Binder design against the DUF5063 domain-containing protein from Prevotellamassilia

Target sequence: MQNDERYLYSQPVLDLITVSAEYCKYLEQSQGKELKDFLRVMCGLLPMIYLKTTLLDDVPETAGWNEKKVTEEDYNYVRSSVAAILGEHDDFLEVFVEDFKYSEQPVLCTVSENLADIYQQLRELVEAFREGYDESMEVALYETVDEFRLQWGAEVAQCTACFT

Starting minibinder: SEILKILLQFLQSALRKQDKFYQELVAKIDDDDDSSEDDEELASIFEFIIKSLVSDIKKVKKLIDEEDN

Co-folded model of the target and the binder:
Amino acid sequence: MQNDERYLYSQPVLDLITVSAEYCKYLEQSQGKELKDFLRVMCGLLPMIYLKTTLLDDVPETAGWNEKKVTEEDYNYVRSSVAAILGEHDDFLEVFVEDFKYSEQPVLCTVSENLADIYQQLRELVEAFREGYDESMEVALYETVDEFRLQWGAEVAQCTACFT
Amino acid sequence: SEILKILLQFLQSALRKQDKFYQELVAKIDDDDDSSEDDEELASIFEFIIKSLVSDIKKVKKLIDEEDN
């Protein structure tokens, strides 16, 4: 019990929350930004998100669920803002999703869809920590790390490779 | 281990790139009398990224040193 509470407020977890909040804020304010600047920021934030999530190897499994805060409108605003910045560079990426592990075919999503998927995942994590209820934070953190292995970690890797 | 050394090289390369981006932006701001709020926010983002990369590099160097000894 005491170790679980320390884990939620440990520096590695707080580092992930901090970079996640910066990612979400940047994307929410991205409309109209120049492509060059956008790519330079993504080249910094995405590898850091990948690294900091990977370093959270021992997140305790937590039963439960949080009510989702990211609406379809929120998701589509971010997706469309990014798509407008990328323009013709908003190509499809091959992403392997473990939830469909009996199918070896990748999921094809645009770069803007991948970045919005990452936004949705990380926004839910950030909102749980802003609310500050330990159970909600535990659920969100576990889901984030679990889904990282299954899906959005691959999305980060593919987008990073595309931008470099 | 070899994995940690590869990670260190990756982080150091990323830091050099982000520092270059930051220095270019600072030079632009110094030259431009009407620098925008967007440029200052962008500079703040690069500062955050650079600070985090320096911290991560220190962690990885410490881990490498612990394994070598």

Every structure and binding outcome here is computed; none is measured.

1. The first mutant changes binder Ile49 to Asn in the second helix, where it lies against the target's Gly44, Leu45 and Met48. Predicted binding is about the same, so the starting design remains the parent sequence, the best so far. Asn keeps the Gly44 and Met48 contacts but loses Leu45. New contacts elsewhere, including a salt bridge from binder Glu41 to target Lys33, may compensate.

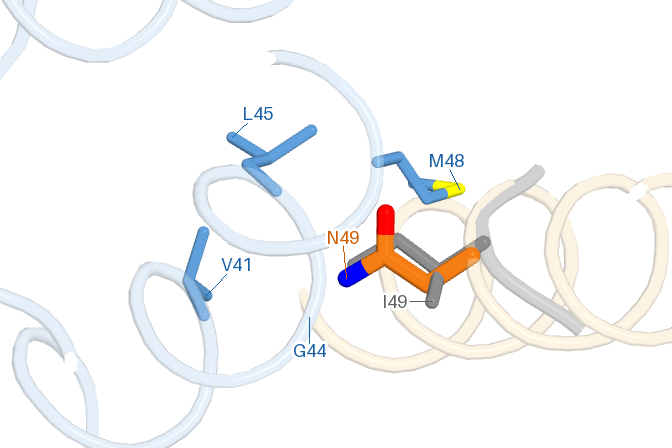
Ile49 to Asn beside target Val41, Gly44, Leu45 and Met48, with the old side chain gray, the new one orange and target residues blue. Each close-up shows one of several predicted models, with close polar atoms joined by dashes; a bond that most other predictions lack is treated as absent in the text.

2. Three replacements fall in the binder's first helix: Leu7 to Tyr, Phe10 to Tyr and Glu24 to Trp. The original residues respectively graze target Leu51, rest on Pro47 and form a salt bridge with Arg40. By the model, this mutant is far less likely to bind. It has no reliable placement on the target; losing the charge pair is one plausible cause.

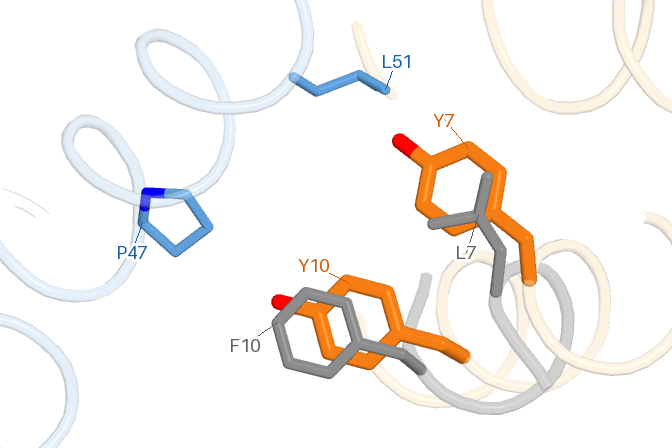
Leu7 to Tyr and Phe10 to Tyr, with target Pro47 and Leu51.

3. Binder Val60, in the second helix and without a lasting target contact, becomes Leu. The replacement is predicted to strengthen binding and enters the parent sequence. Leu makes no steady contact here either, so the interface does not explain the gain. Its greater helix propensity may help.

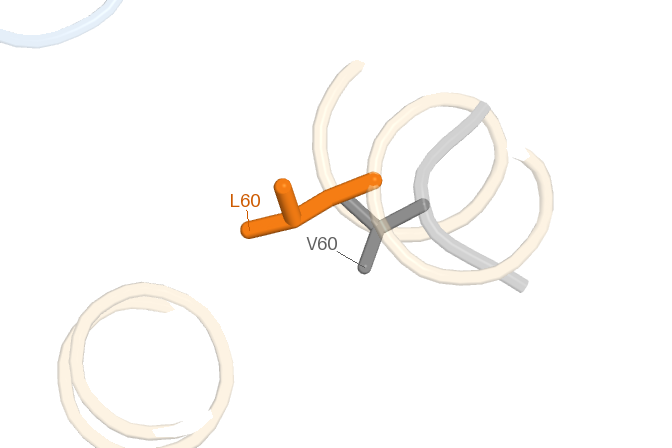
Val60 to Leu, with no target residue near enough to draw.

4. This mutant combines Leu11 to Ile, Leu42 to Lys and Asp56 to Ala. On the target, Leu11 touches Pro47 and Leu51, Leu42 touches Asp37, and Asp56 meets Leu51 while pairing with Lys52. Predicted binding weakens sharply. Ile11 keeps both contacts and Lys42 adds a salt bridge to Asp37, but Ala56 cannot pair with Lys52, and binder Ile49 leaves target Met48. Those losses may outweigh the new bridge.

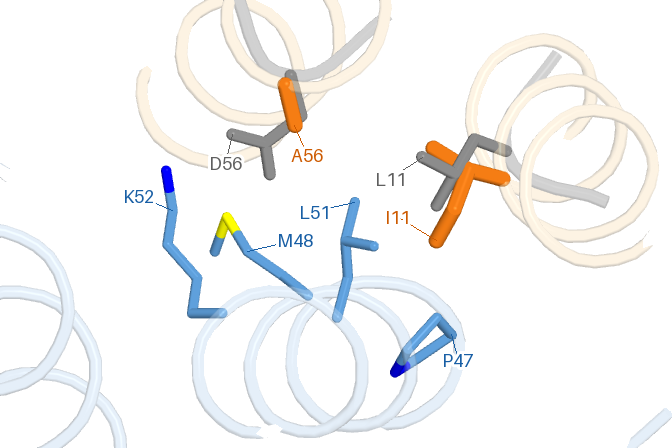
Leu11 to Ile and Asp56 to Ala, with target Pro47, Met48, Leu51 and Lys52.

5. Binder Phe21, which lies against target Arg40 from the first helix, changes to Ile. This alone makes the design much less likely to bind, by the model, and no dependable complex emerges. A flat aromatic ring can stack against arginine, which a short, branched side chain probably cannot imitate.

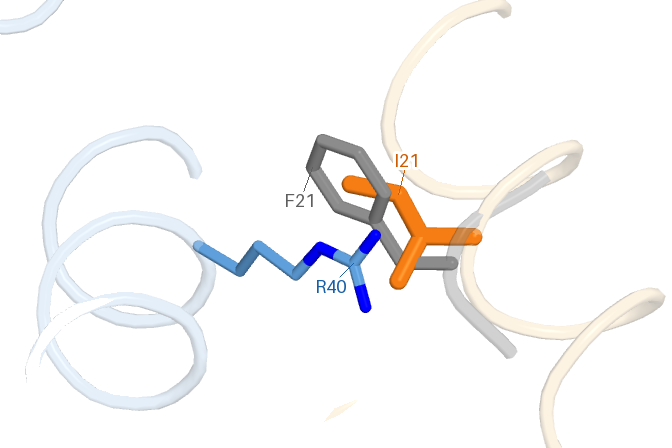
Phe21 to Ile, with target Arg40.

6. Gln18 to Lys, Phe21 to Met and Glu24 to Asp alter three binder residues around target Arg40. Gln18 hydrogen-bonds to its backbone and touches Gly44, Phe21 lies against it, and Glu24 pairs with its charge. The combination is predicted to weaken binding greatly, and the binder's position becomes uncertain. Removing the ring, shortening the acid and putting a positive charge near arginine could all contribute.

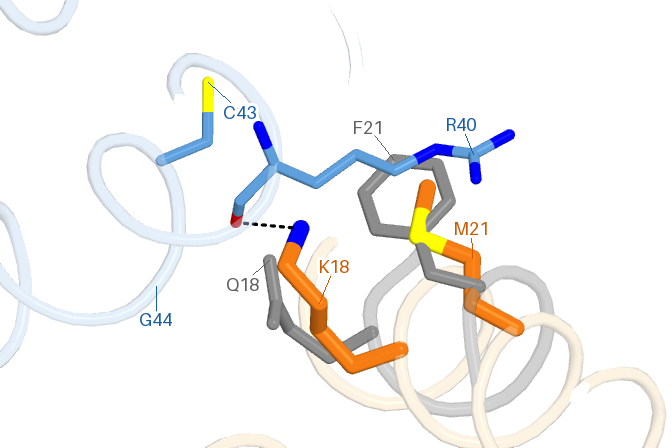
Gln18 to Lys and Phe21 to Met, with target Arg40, Cys43 and Gly44.

7. The next replacements are Glu24 to Trp, at the salt bridge with target Arg40, and Ser52 to Tyr and Leu53 to Arg, both at contacts with target Met48. The model makes binding far less likely. Trp24 and Arg53 find no steady partner, Tyr52 meets target Asp15 instead, and binder Gln18 loses its hold on Arg40 and Gly44. Disruption around both Arg40 and Met48 probably outweighs the contacts gained elsewhere.

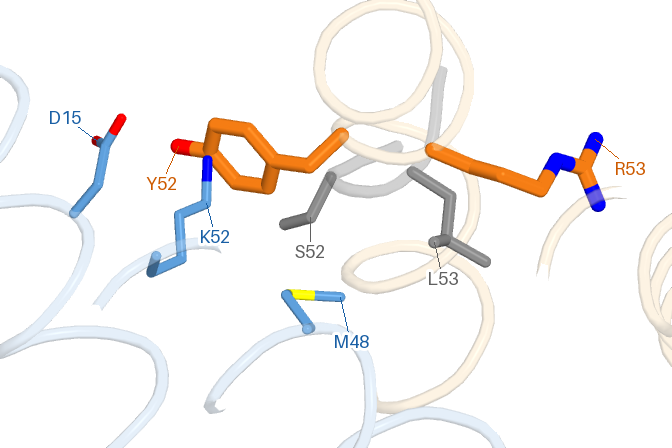
Ser52 to Tyr and Leu53 to Arg, with target Asp15, Met48 and Lys52.

8. In the binder's second helix, Leu42 goes to Met, Ile45 to Ala and Ile49 to Ser. Leu42 touches target Asp37, Ile45 covers Tyr26 and Val41, and Ile49 spans Val41, Gly44, Leu45 and Met48. A large weakening of binding is predicted, with no trustworthy arrangement of the chains. Although position 49 tolerates Asn, shrinking both isoleucines together probably leaves too little to cover this hydrophobic patch.

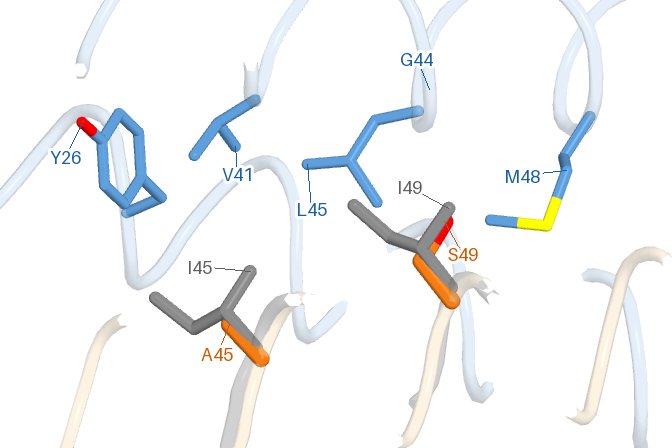
Ile49 to Ser and Ile45 to Ala, laid onto the parent's pose, with target Tyr26, Val41, Gly44, Leu45 and Met48.

9. The three binder residues surrounding target Arg40 change as follows: Gln18 to Phe, Phe21 to Tyr and Glu24 to Asp. This mutant is much less likely to bind, by the model. Phe18 lies against target Arg40, Cys43 and Gly44, and Tyr21 stays on Arg40, but the backbone hydrogen bond and salt bridge disappear. Extra packing apparently cannot replace them.

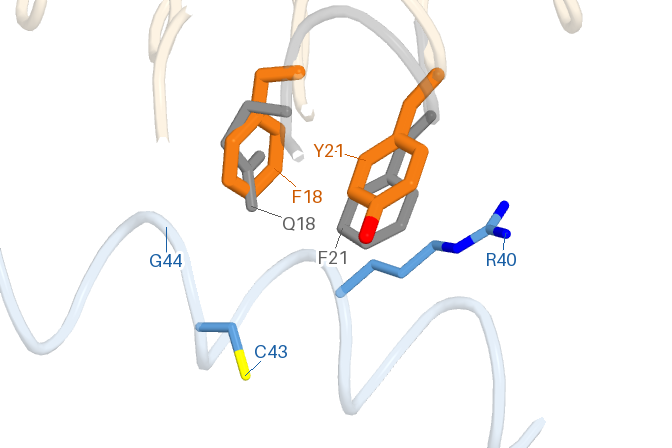
Gln18 to Phe and Phe21 to Tyr, with target Arg40, Cys43 and Gly44.

10. Glu24 to Asp now appears alone, shortening the binder's acidic partner for target Arg40. It is predicted to weaken binding. Asp has the same charge but makes no steady contact, suggesting that Glu's extra methylene supplies the necessary reach. The drop is smaller than in mutants 6 and 9, so their other replacements probably add to the cost.

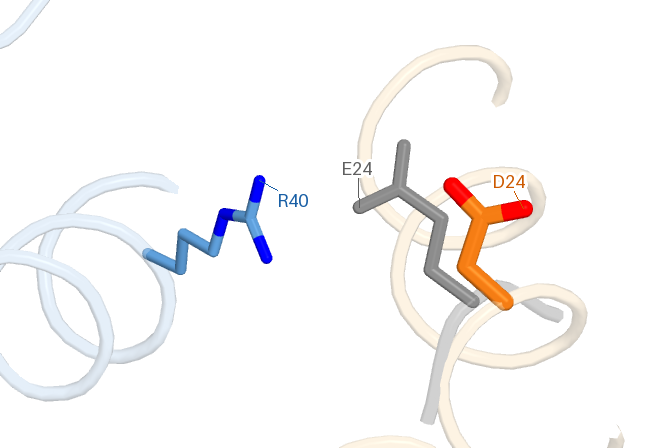
Glu24 to Asp, with target Arg40.

11. This mutant carries Phe10 to Pro, Gln18 to Leu and Ser52 to Gln. On the target, Phe10 touches Pro47 and Thr160, Gln18 engages Gly44 and the Arg40 backbone, and Ser52 touches Met48. Binding becomes less likely, by the model. Gln52 adds target Val19 and a hydrogen bond to target Lys52. However, Pro10 loses contact and may distort the helix, Leu18 touches Arg40 without hydrogen bonding, and binder Glu24 loses its salt bridge.

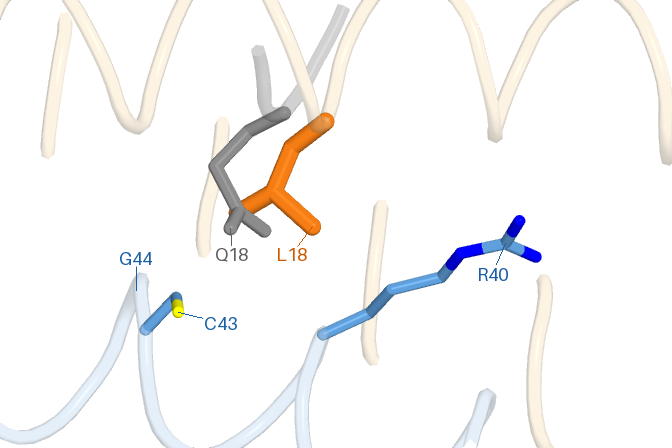
Gln18 to Leu, with target Arg40, Cys43 and Gly44.

12. Binder Lys17, which only brushes Thr164 at the target's end, becomes Gly. Predicted binding is essentially unchanged, and the parent sequence keeps Lys. Gly makes no lasting contact, suggesting that this marginal touch contributes little.

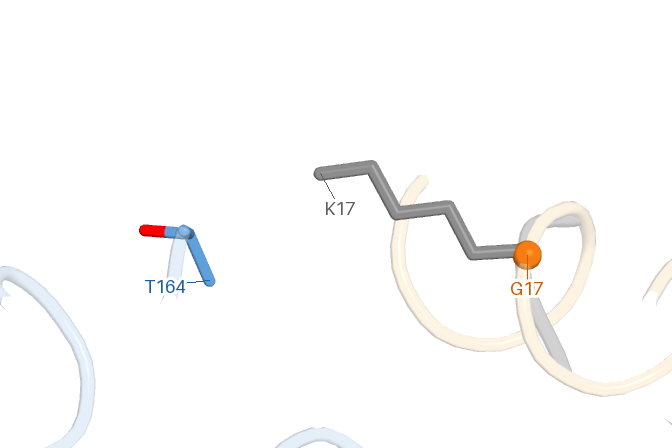
Lys17 to Gly, with target Thr164.

13. Gln18 to Leu joins Phe21 to Tyr and Glu24 to Asp, again at the binder's contacts with target Arg40. The prediction is for much weaker binding. Leu18 and Tyr21 touch Arg40, but both polar links are gone, as in mutant 9. Binder Phe10 and Leu11 also lose target Pro47 and Leu51, respectively, hinting that the first helix shifts.

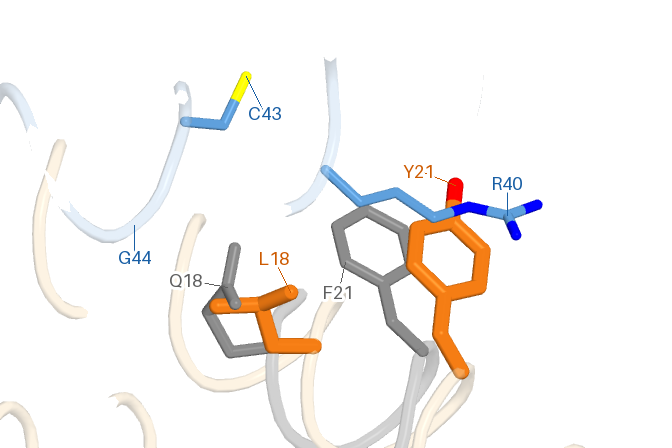
Gln18 to Leu and Phe21 to Tyr, with target Arg40, Cys43 and Gly44.

14. Near the binder's ends, Ile3 changes to Glu, Leu7 to Lys and Lys59 to Thr. Ile3 has no steady partner, Leu7 grazes target Leu51, and Lys59 forms a salt bridge with target Asp15. By the model, this mutant is more likely to bind, and it becomes the parent sequence. Lys7 lies along Leu51 and hydrogen-bonds to target Thr54, while Glu3 and Thr59 make no lasting contact. Lysine's long stem and polar tip may suit this site, though its contribution is not isolated.

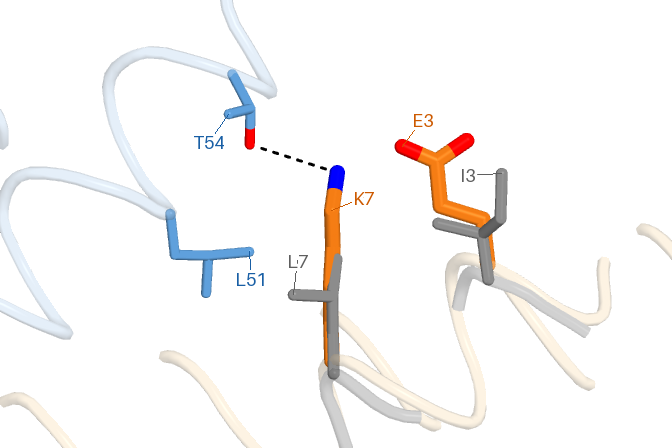
Leu7 to Lys and Ile3 to Glu, with target Leu51 and Thr54.

15. The binder receives Leu15 to Phe, Ser52 to Gln and Leu53 to Gly. Leu15 has no steady target contact, while the other two touch target Met48. Together they are predicted to weaken binding. Phe15 stays off the target and Gln52 again reaches target Val19 and Lys52, but Gly53 leaves Met48 and binder Ile49 leaves Val41. Glycine's flexibility may unsettle the second helix.

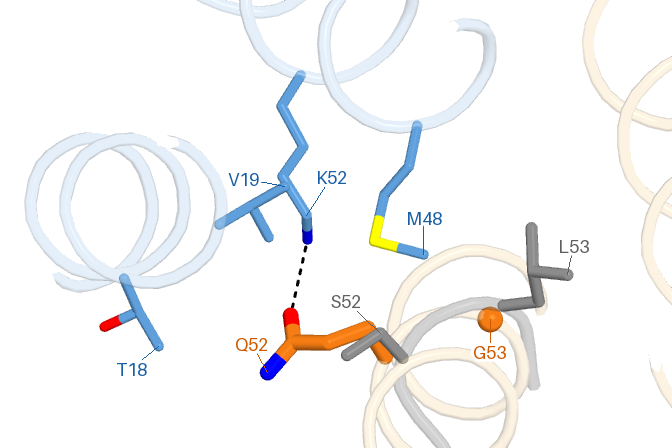
Ser52 to Gln and Leu53 to Gly, with target Thr18, Val19, Met48 and Lys52.

16. Leu11 to Ala accompanies Leu15 to Phe and Glu40 to Lys. Of these binder residues, only Leu11 steadily touches the target, at Leu51. The replacements are predicted to strengthen binding and are all kept. Ala11 still meets Leu51, binder Phe10 gains target Tyr50 and Leu51, and Lys7 trades packing on Leu51 for Thr54. Binder Ile49 and Leu53 lose Val41 and Met48, respectively. The smaller Ala may make room for Phe10, though Phe15 and Lys40 could also help without touching the target.

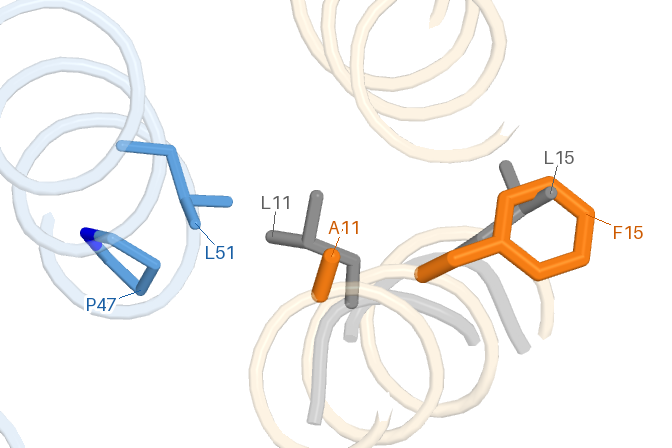
Leu11 to Ala and Leu15 to Phe, with target Pro47 and Leu51.

Mutant 16 is the best design overall, carrying the replacements from mutants 3, 14 and 16. It is far more likely to bind than the starting design, by the model, and its interface is predicted with confidence.

Final sequence: SEELKIKLQFAQSAFRKQDKFYQELVAKIDDDDDSSEDDKELASIFEFIIKSLVSDIKTLKKLIDEEDN

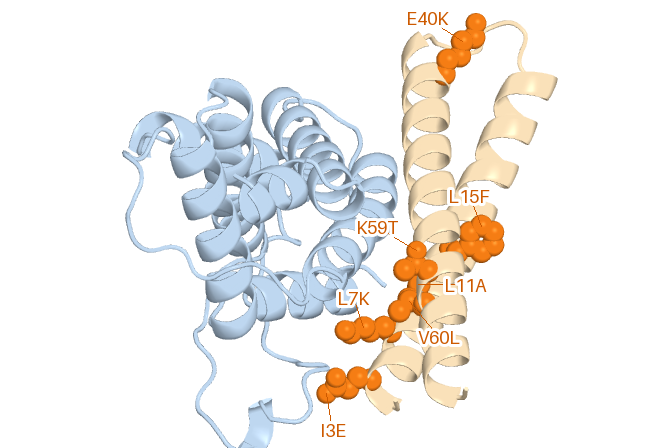
The final complex, with the target pale blue, the binder pale orange and side chains that differ from the start as orange spheres.

The predictions favor a binder that surrounds target Arg40 with an aromatic ring at position 21, an acid as long as Glu at 24, and Gln at 18 to hydrogen-bond to the backbone. Single replacements support the first two; the case for Gln18 rests on combined changes.

On the second helix, they favor keeping bulky hydrophobic residues: Ile45 on target Tyr26 and Val41, Phe46 on Arg40 and Val41, and Phe48 on Thr18, Val19, Glu22 and Met48. The two phenylalanines are never replaced, and neighboring Ile49 tolerates Asn. Binder Ser52 and Asp56 supply polar partners for target Lys52, and Leu60 ends up against target Leu55. On the first helix, the favored arrangement puts Phe10 on target Pro47, Tyr50 and Leu51, a small Ala11 beside it, and Lys7 on Thr54.

The predictions argue against Ile at binder position 21 or Asp at 24. Less conclusively, they disfavor shrinking Ile45 and Ile49 together, removing the acid at 56, and introducing Pro at 10 or Gly at 53. The salt bridge to target Asp15 appears dispensable, and new contacts elsewhere never rescue a mutant that loses its polar links to Arg40.